Client: What surface does this antibody Fv cover on its target, actin-related protein 2/3 complex subunit 5 from Mesangiospermae?

The target sequence is MDRTLKTALEDSPPQDDHCKFANWTVVHKALMAIKDVEGMLLSLDPKYYDILMKYVYRGLSTGDPATCDRCLKIHEKLAEKAGFGCILRSLADTVNTV

The starting design is VH: QVQLVQSGGEVKKPGASVKVSCKASGYTFTDSAISWVRQAPGQGLEWMGWIIASDGGTNYEQKFQGRVTMTTDTSTGTAYMELRSLTSDDTAVYYCARLDKITGPYKFGIYMDVWGQGTTVTVSS VL: DIQLTQSPDSLAVSLGERATINCKSSQSLRFLGFKVNQLAWYQQKPGQPPKLLIYWASTRESGVPDRFSGSGSGTDFTLTISSLQAEDVAVYYCQQLLVVPLTFGGGTKVDIK

Structure prediction before any mutation:
């Protein structure tokens, strides 16, 4: 599960909306399958924190209750671990959107 | 007491540069960011950009890109904003403000909660 | 970029009466999932820096008197001073904090009638 998430996060975000949705579908499935959010974050290379945060924000924008609940939990732990800079960089990046 | 104290006012000629300091105290400097906002005489507030205190990452408003440099000194808890190639249009009061997170149950956001006293920069020939 | 339009540009209100200031955003300020609007209100008195009054459109900052209240969501927001006091004479600004650049409204000057 963490390996699948890492593979999805390693690719540069595509610019095409169809490809973005395909990547989101893979990431969403992986995020919903996480049993231990803190354990997943400990095993994740910090260089992926910014892209993960972007996917968390995409999940929060869906309005789906189950997706939002999961993304809120991930956001809380990721914000603690990655710091405020991760939040600001993820909100401000208009080029590498997911 | 969370406090931002800015350097004193300056008079500059067109073409010069100005560097304004913003010394933070009463909180952990690296937990937040510093925004810079300016206000021309009789005008509204204009956001210039931010600097992330922990790593020096910046975001500049497009109007200032190429003319502004924001930096920090984490050992002193001080943020700096340098504006180059000054014109009379740059005459303004320059503010620093803490940009921080605010949270609650199912709520998250950012806000600018503490402001420095302002630094008047006058550009005249 | 998100534009914020404040209205009116200025208003005069009798002491103890209600002052109402509007801020309209060119885009929704809802930060979905977090159930907030990323809109702040500031008070600025002559010669002073702005002071944060309201964040999340409707939440008062600590130390701000109860007569200040914020309302609205999405694109339409209101700052209300329920009983204007002499010390409330100032310029009021809204600001959006959803996307960079973190833009301000043009300001509303409030005076005693």
């Amino acid at each position: 599960m963490d390996r699948t998430l890492k593979t999805a996060l390693e690719d540069s975000p595509p610019q095409d909306d169809h490809c973005k949705f395909a990547n989101w579908t893979v990431v969403h499935k992986a995020l919903m399958a996480i049993k231990d959010v803190e354990g997943m974050l400990l095993s994740l290379d910090p260089k992926y924190y910014d892209i993960l945060m972007k996917y968390v924000y995409r999940g929060l924008s869906t309005g789906d209750p189950a997706t939002c609940d999961r993304c809120l939990k991930i956001h809380e732990k990721l914000a603690e671990k990655a710091g405020f800079g991760c939040i600001l960089r993820s909100l401000a990046d208009t080029v590498n959107t997911v | 007491q969370v406090q931002l104290v800015q350097s004193g006012g300056e008079v500059k000629k067109p073409g010069a540069s100005v560097k304004v300091s913003c010394k933070a105290s009463g909180y952990t400097f690296t937990d937040s960011a510093i925004s810079w906002v300016r206000q021309a005489p009789g005008q509204g507030l204009e956001w210039m950009g931010w600097i992330i205190a922990s790593d020096g990452g910046t975001n500049y408003e497009q109007k200032f890109q190429g003319r502004v440099t924001m930096t920090t000194d984490t050992s002193t808890g001080t943020a700096y904003m340098e504006l180059r190639s000054l014109t009379s249009d740059d005459t303004a009061v320059y503010y620093c403000a803490r940009l921080d997170k605010i949270t609650g149950p199912y709520k998250f956001g950012i806000y600018m909660d503490v402001w420095g006293q302002g630094t008047t920069v006058t550009v005249s020939s | 970029d998100i534009q914020l339009t404040q209205s009116p540009d200025s208003l005069a209100v009798s002491l103890g009466e209600r002052a109402t200031i509007n801020c309209k955003s060119s885009q929704s300020l809802r930060f979905l999932g977090f159930k907030v609007n990323q809109l702040a209100w500031y008070q600025q008195k002559p010669g002073q820096p702005p002071k944060l009054l309201i964040y999340w459109a409707s939440t008062r900052e600590s130390g701000v008197p109860d007569r200040f209240s914020g309302s609205g969501s999405g694109t339409d927001f209101t700052l209300t001073i329920s009983s204007l006091q002499a010390e409330d004479v100032a310029v009021y600004y809204c600001q959006q904090l959803l996307v960079v650049p973190l833009t301000f409204g043009g300001g509303t000057k409030v005076d005693i009638k």

Consultant: It covers a mostly helical, largely hydrophobic face. The heavy chain sits around target Phe84 and Leu88, the light chain around target Tyr57 and Leu60. All structures and binding changes here are computational predictions rather than observations. Numbering runs sequentially along each chain; binder residues are marked heavy or light, and unmarked ones are the target's.

Client: Does light p.Leu32Ser/p.Gly33Leu undermine what the starting design does well?

Consultant: Yes, predicted binding falls sharply. Light Ser32 trades packing against Ser61 for a hydrogen bond to its backbone, and light Leu33 reaches Gly63 and Cys68. However, light Phe31 loses Leu91 and light Phe34 loses Tyr57, suggesting a disturbed loop.

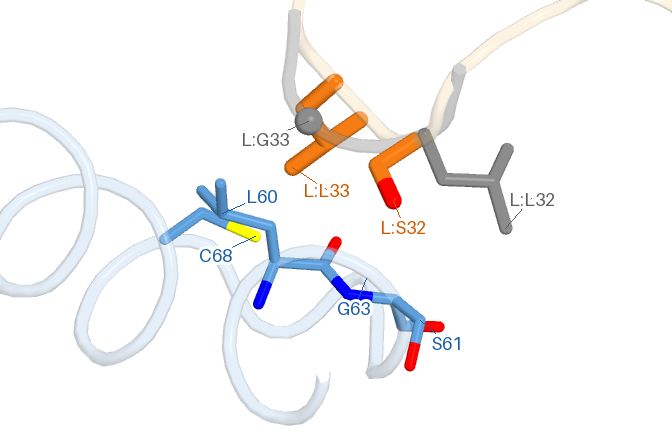
Light p.Leu32Ser/p.Gly33Leu near Leu60, Ser61, Gly63 and Cys68, with old side chains gray, new ones orange and target residues blue. These views use one predicted model apiece and draw its polar contacts as dashes; the description keeps to bonds found in a majority of the models.

Client: How does heavy p.Ile52Tyr with light p.Leu32Tyr change binding?

Consultant: It erodes predicted binding. Heavy Tyr52 adds Phe84, and light Tyr32 adds Tyr57 and Leu60, but the rings may displace their neighbours: heavy Leu99 and heavy Ile110 lose Leu88, and light Phe34 loses Tyr57.

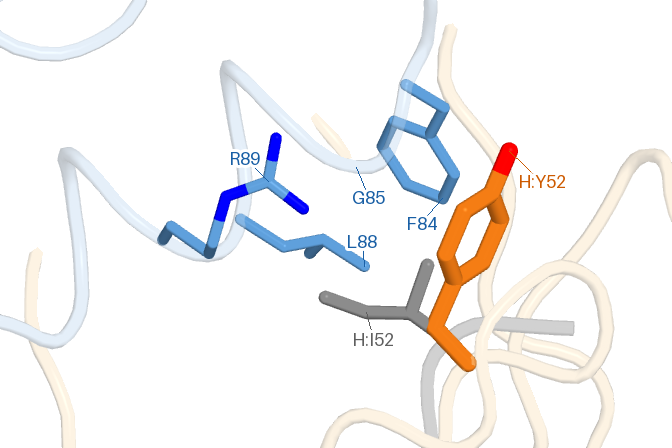
Heavy p.Ile52Tyr beside target Phe84, Gly85, Leu88 and Arg89.

Client: With heavy p.Trp50Phe/p.Ile110Leu, would the binder hold on more firmly?

Consultant: No, less firmly, as modelled. The smaller ring of heavy Phe50 keeps Leu88 but misses Ala92. Heavy Leu110 retains Phe84 and Leu88, while heavy Leu99 leaves Phe84.

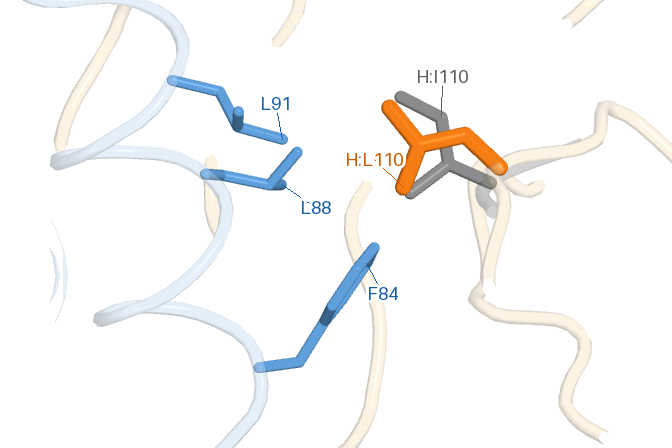
Heavy p.Ile110Leu beside target Phe84, Leu88 and Leu91.

Client: Does heavy p.Ala53Pro/p.Lys101Leu undermine the working design?

Consultant: Yes, the predicted loss is large. Heavy Leu101 adds Ile87 to its Phe84 contact, and Tyr57 passes from light Phe34 to heavy Phe108. Heavy position 53 makes no lasting contact either way. These contacts hardly explain such a drop.

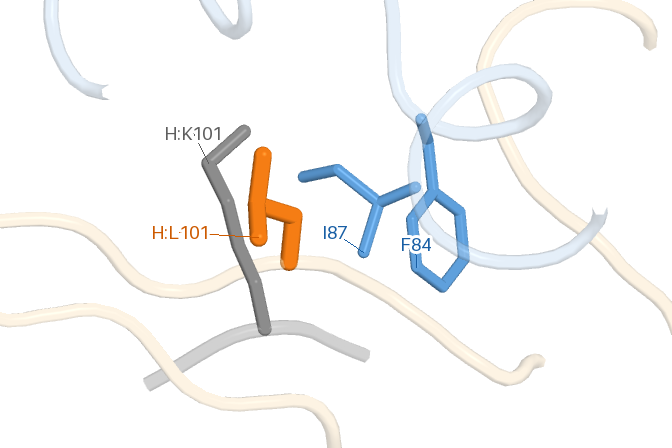
Heavy p.Lys101Leu beside target Phe84 and Ile87.

Client: Briefly, what does heavy p.Trp50Val with light p.Gly33Val do?

Consultant: It greatly erodes computed binding. Light Val33 rests against Leu60, Cys68 and Leu72, which glycine only grazes, yet light Phe31 loses Leu91 and light Phe34 loses Tyr57. Heavy Val50 gives up Ala92 and heavy Ile110 gives up Leu88, so packing thins on both chains.

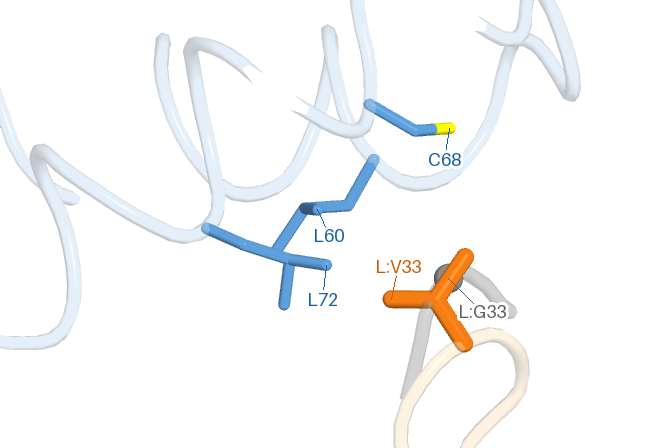
Light p.Gly33Val beside target Leu60, Cys68 and Leu72.

Client: Would heavy p.Trp50Arg/p.Phe108Ile give a firmer hold?

Consultant: No, a far weaker one is expected. Heavy Arg50 loses Ala92 and puts a charge near nonpolar Leu88. Heavy Ile108 exchanges Ile87 for Tyr57, while light Phe34 comes away from Tyr57, Leu72 and His75.

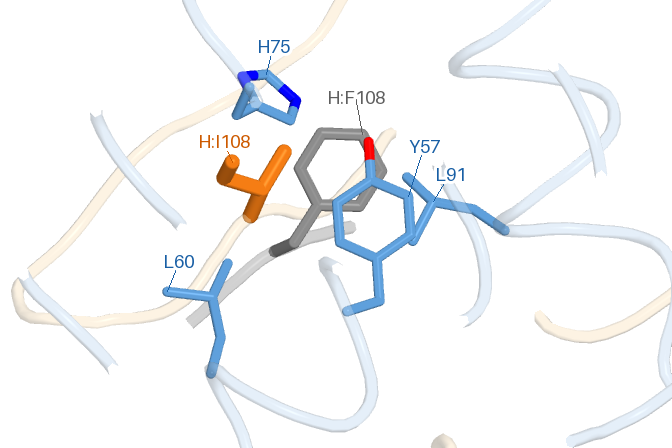
Heavy p.Phe108Ile near target Tyr57, Leu60, His75 and Leu91, with the old binder overlaid on the new pose.

Client: Does heavy p.Ile52Val with light p.Phe31Glu undermine the interface?

Consultant: No, it is predicted to build on it, and this variant becomes the working design. Heavy Val52 keeps Gly85 and Leu88 with less bulk. Light Glu31 only brushes Tyr57, giving up the ring's packing there and on Leu91. Heavy Asn59 gains Ala92, light Leu32 moves from Ser61 to Gly63, and heavy Leu99 leaves Phe84. The loops may settle more comfortably, but neither mutation can be credited alone.

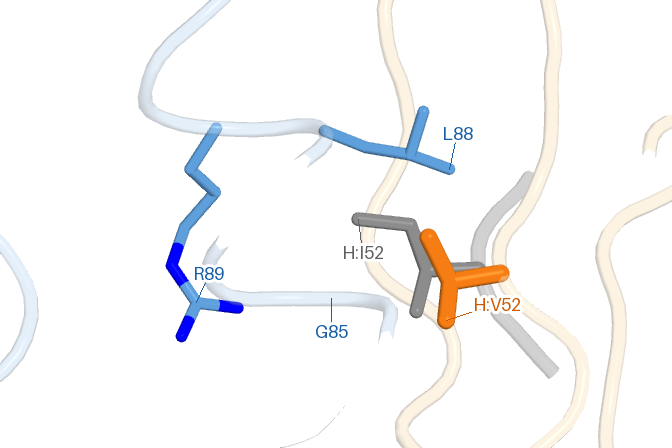
Heavy p.Ile52Val beside target Gly85, Leu88 and Arg89.

Client: How does heavy p.Asp55Gly with light p.Phe34Trp affect binding?

Consultant: It severely erodes predicted binding. Heavy Gly55 has no carboxylate for the salt bridge to Arg89, and the bulkier light Trp34 keeps Leu60, Leu72 and His75 but loses Tyr57.

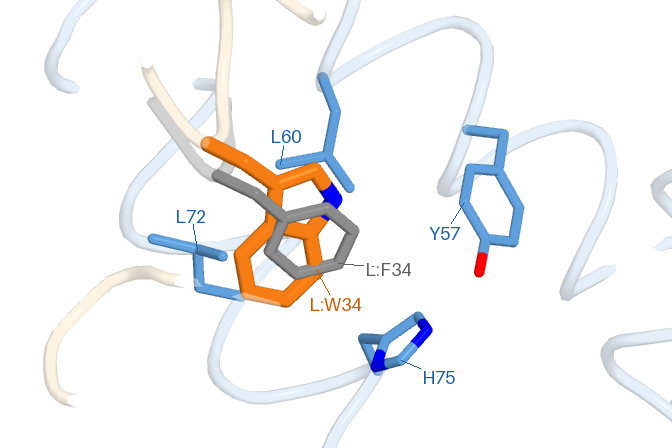
Light p.Phe34Trp beside target Tyr57, Leu60, Leu72 and His75.

Client: Would heavy p.Phe108Tyr with light p.Leu98Ser hold the target more firmly?

Consultant: Yes, more firmly by prediction, and both join the working design. Heavy Tyr108 keeps the aromatic packing against His75 and Ile87, and light Ser98, like leucine, only skims Leu91. Heavy Tyr106 gains Lys73 while heavy Asn59 loses Ala92. Added polarity may suit these sites, though the contacts give no clear cause.

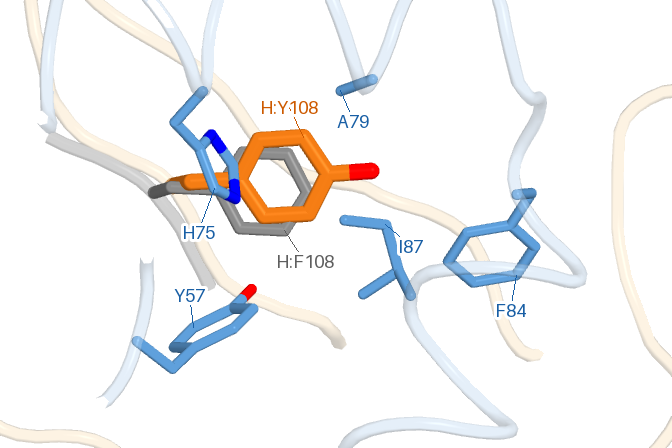
Heavy p.Phe108Tyr among target Tyr57, His75, Ala79, Phe84 and Ile87.

Client: Does heavy p.Asp100Glu with light p.Phe34Val undermine that design?

Consultant: Yes, modelled binding drops steeply and the pose shifts. Light Val34 meets Leu91 instead of Tyr57, Leu60, Leu72 and His75, and light Gly33 loses a backbone hydrogen bond to Leu60. Heavy Tyr108 leaves Ile87 for Tyr57 and Leu60, perhaps filling the vacated space. Heavy position 100 still just grazes Phe84.

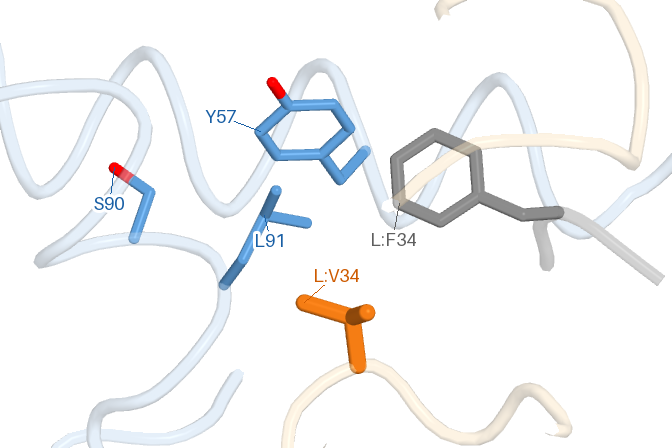
Light p.Phe34Val near target Tyr57, Ser90 and Leu91, with the old binder overlaid on the new pose.

Client: What does heavy p.Asp100Glu/p.Lys101Leu do to binding?

Consultant: It strongly erodes it in the prediction. Heavy Glu100 stays marginal, while heavy Leu101 again adds Ile87. Both variants replacing this lysine fare badly, hinting that its charge matters, though neither isolates it.

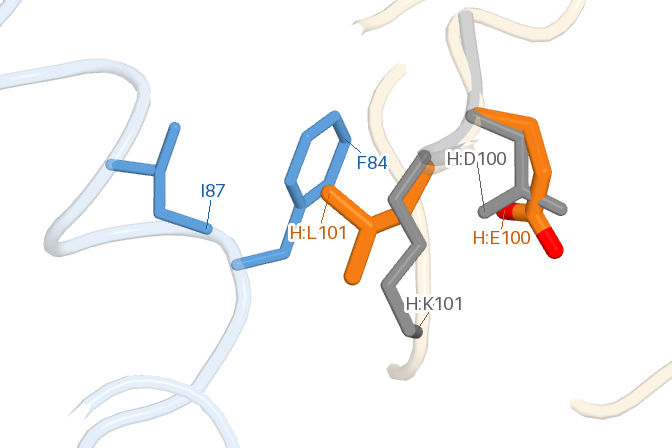
Heavy p.Asp100Glu/p.Lys101Leu beside target Phe84 and Ile87.

Client: Would heavy p.Leu99Arg with light p.Leu32Ile tighten the hold?

Consultant: No, the computed hold is much looser. Heavy Arg99 trades Leu88 for Phe84, possibly burying a charge in a hydrophobic patch. Light Ile32 loosens against Gly63, and heavy Tyr106 loses Leu72 and Lys73.

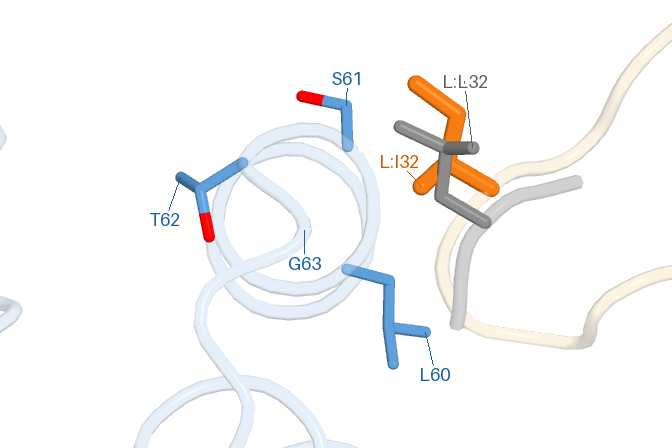
Light p.Leu32Ile beside target Leu60, Ser61, Thr62 and Gly63.

Client: Does light p.Gln38Ile/p.Ser98Leu undercut the working design?

Consultant: Yes, predicted binding weakens. Light position 38 makes no stable contact and light position 98 only skims Leu91, before and after. Light Phe34 loses Tyr57 and heavy Asn59 regains Ala92, so the effect is probably indirect.

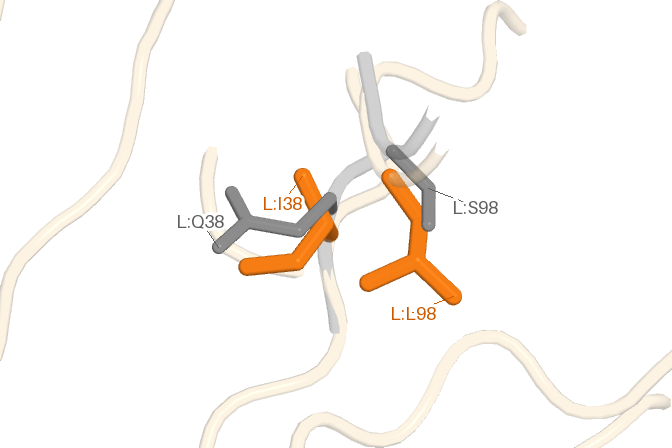
Light p.Gln38Ile/p.Ser98Leu, with no target residue close enough to draw.

Client: How does heavy p.Asn59Met with light p.Gly33Phe change binding?

Consultant: It greatly erodes expected binding. Heavy Met59 settles against Ala92 and light Phe33 against Tyr57 and Leu60, but the backbone hydrogen bond to Leu60 disappears. Light Leu32 also loses Gly63, and heavy Tyr106 loses Lys73. Glycine may be what lets this light-chain loop approach closely.

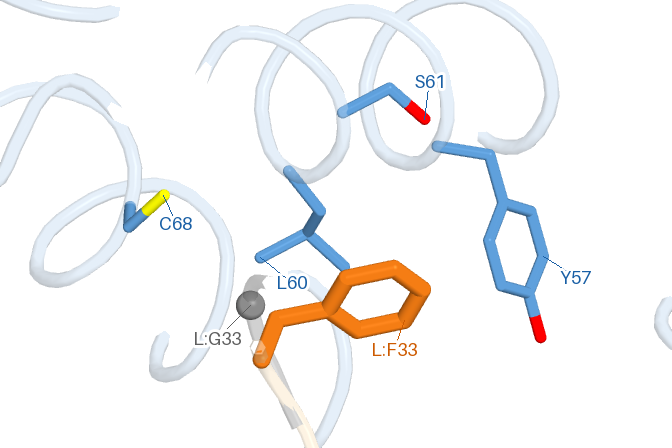
Light p.Gly33Phe beside target Tyr57, Leu60, Ser61 and Cys68.

Client: With heavy p.Asp31Glu/p.Ile110Met, would the binder grip more firmly?

Consultant: No, about as firmly by prediction, so the working design stays. Flexible heavy Met110 adds Leu91 to Phe84 and Leu88, while heavy Glu31 remains peripheral. Gains elsewhere, including heavy Trp50 on Leu91, seem offset by heavy Val52 losing Gly85 and light Val100 losing Ala92.

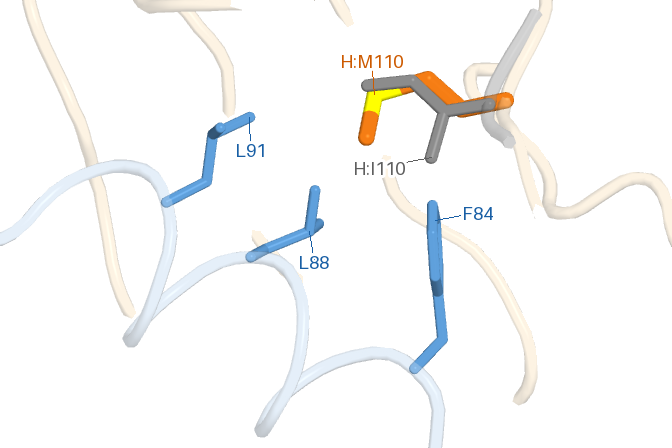
Heavy p.Ile110Met beside target Phe84, Leu88 and Leu91.

Client: Does light p.Phe34Tyr/p.Val100Ile undermine the existing fit?

Consultant: Yes, severely, as modelled. Light Ile100 keeps Ala92, but light Tyr34 abandons the phenylalanine's partners for Cys68, perhaps because its hydroxyl fits poorly among them. Light Gly33 loses its bond to Leu60, and light Leu32 leaves Gly63.

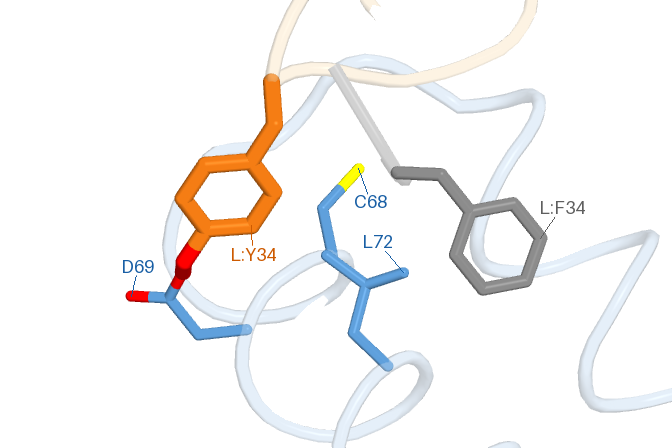
Light p.Phe34Tyr near target Cys68, Asp69 and Leu72, with the old binder overlaid on the new pose.

Client: What is the effect of heavy p.Leu99Ile with light p.Val100Ala?

Consultant: It leaves predicted binding about as is and is not carried forward. Heavy Ile99 swaps Leu88 for Phe84. The smaller light Ala100 keeps Ala92 and adds a backbone hydrogen bond to Leu91. Heavy Asn59 gains Ala92 and heavy Ile110 gains Leu91, but heavy Tyr106 loses Lys73.

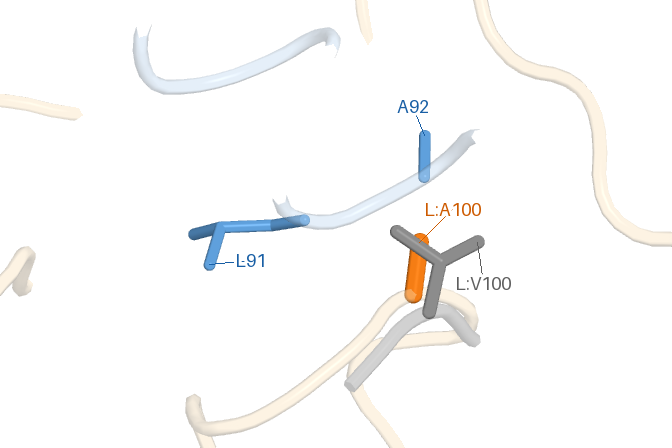
Light p.Val100Ala beside target Leu91 and Ala92.

Client: Which design comes out best overall?

Consultant: The one combining heavy p.Ile52Val/p.Phe108Tyr with light p.Phe31Glu/p.Leu98Ser. It is predicted to bind better than the start, with a confidently modelled interface.

Its sequence is VH: QVQLVQSGGEVKKPGASVKVSCKASGYTFTDSAISWVRQAPGQGLEWMGWIVASDGGTNYEQKFQGRVTMTTDTSTGTAYMELRSLTSDDTAVYYCARLDKITGPYKYGIYMDVWGQGTTVTVSS VL: DIQLTQSPDSLAVSLGERATINCKSSQSLRELGFKVNQLAWYQQKPGQPPKLLIYWASTRESGVPDRFSGSGSGTDFTLTISSLQAEDVAVYYCQQLSVVPLTFGGGTKVDIK

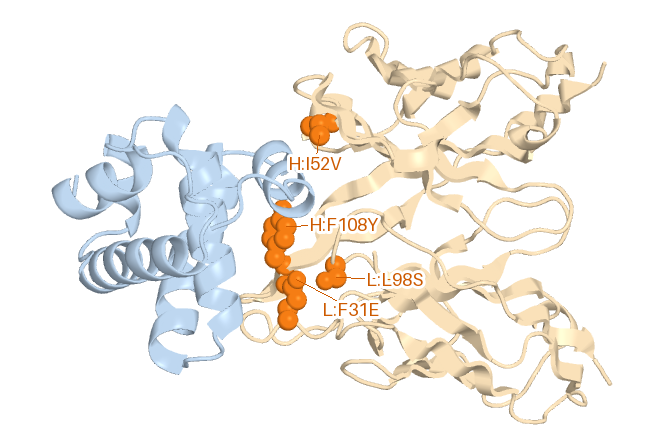
The final complex, target pale blue and binder pale orange, with side chains that differ from the start as orange spheres.

Client: So what does this target want from a binder?

Consultant: The predictions favor hydrophobic cover over Phe84, Gly85, Leu88 and Ala92, from a broad ring at heavy Trp50 and aliphatic side chains at heavy positions 52, 99 and 110 and light position 100. Around that patch, they favor aromatic heavy Tyr106 against Leu72 and Lys73, heavy Tyr108 against His75 and Ile87, heavy Lys101 along Phe84, and acidic heavy Asp55 paired with Arg89.

On the light chain, they favor Gly33 for its backbone bond to target Leu60, and Phe34 for its fit among target Tyr57, Leu60, Leu72 and His75. Polar residues are accommodated at light positions 31 and 98.

Since the mutations come in pairs, the cautions are inferences: avoid adding a side chain at light 33, replacing light Phe34, shrinking heavy Trp50, removing the charges at heavy 55 and 101, or placing arginine in the hydrophobic patch. Extra packing is no sign of better predicted binding when it dislodges existing contacts.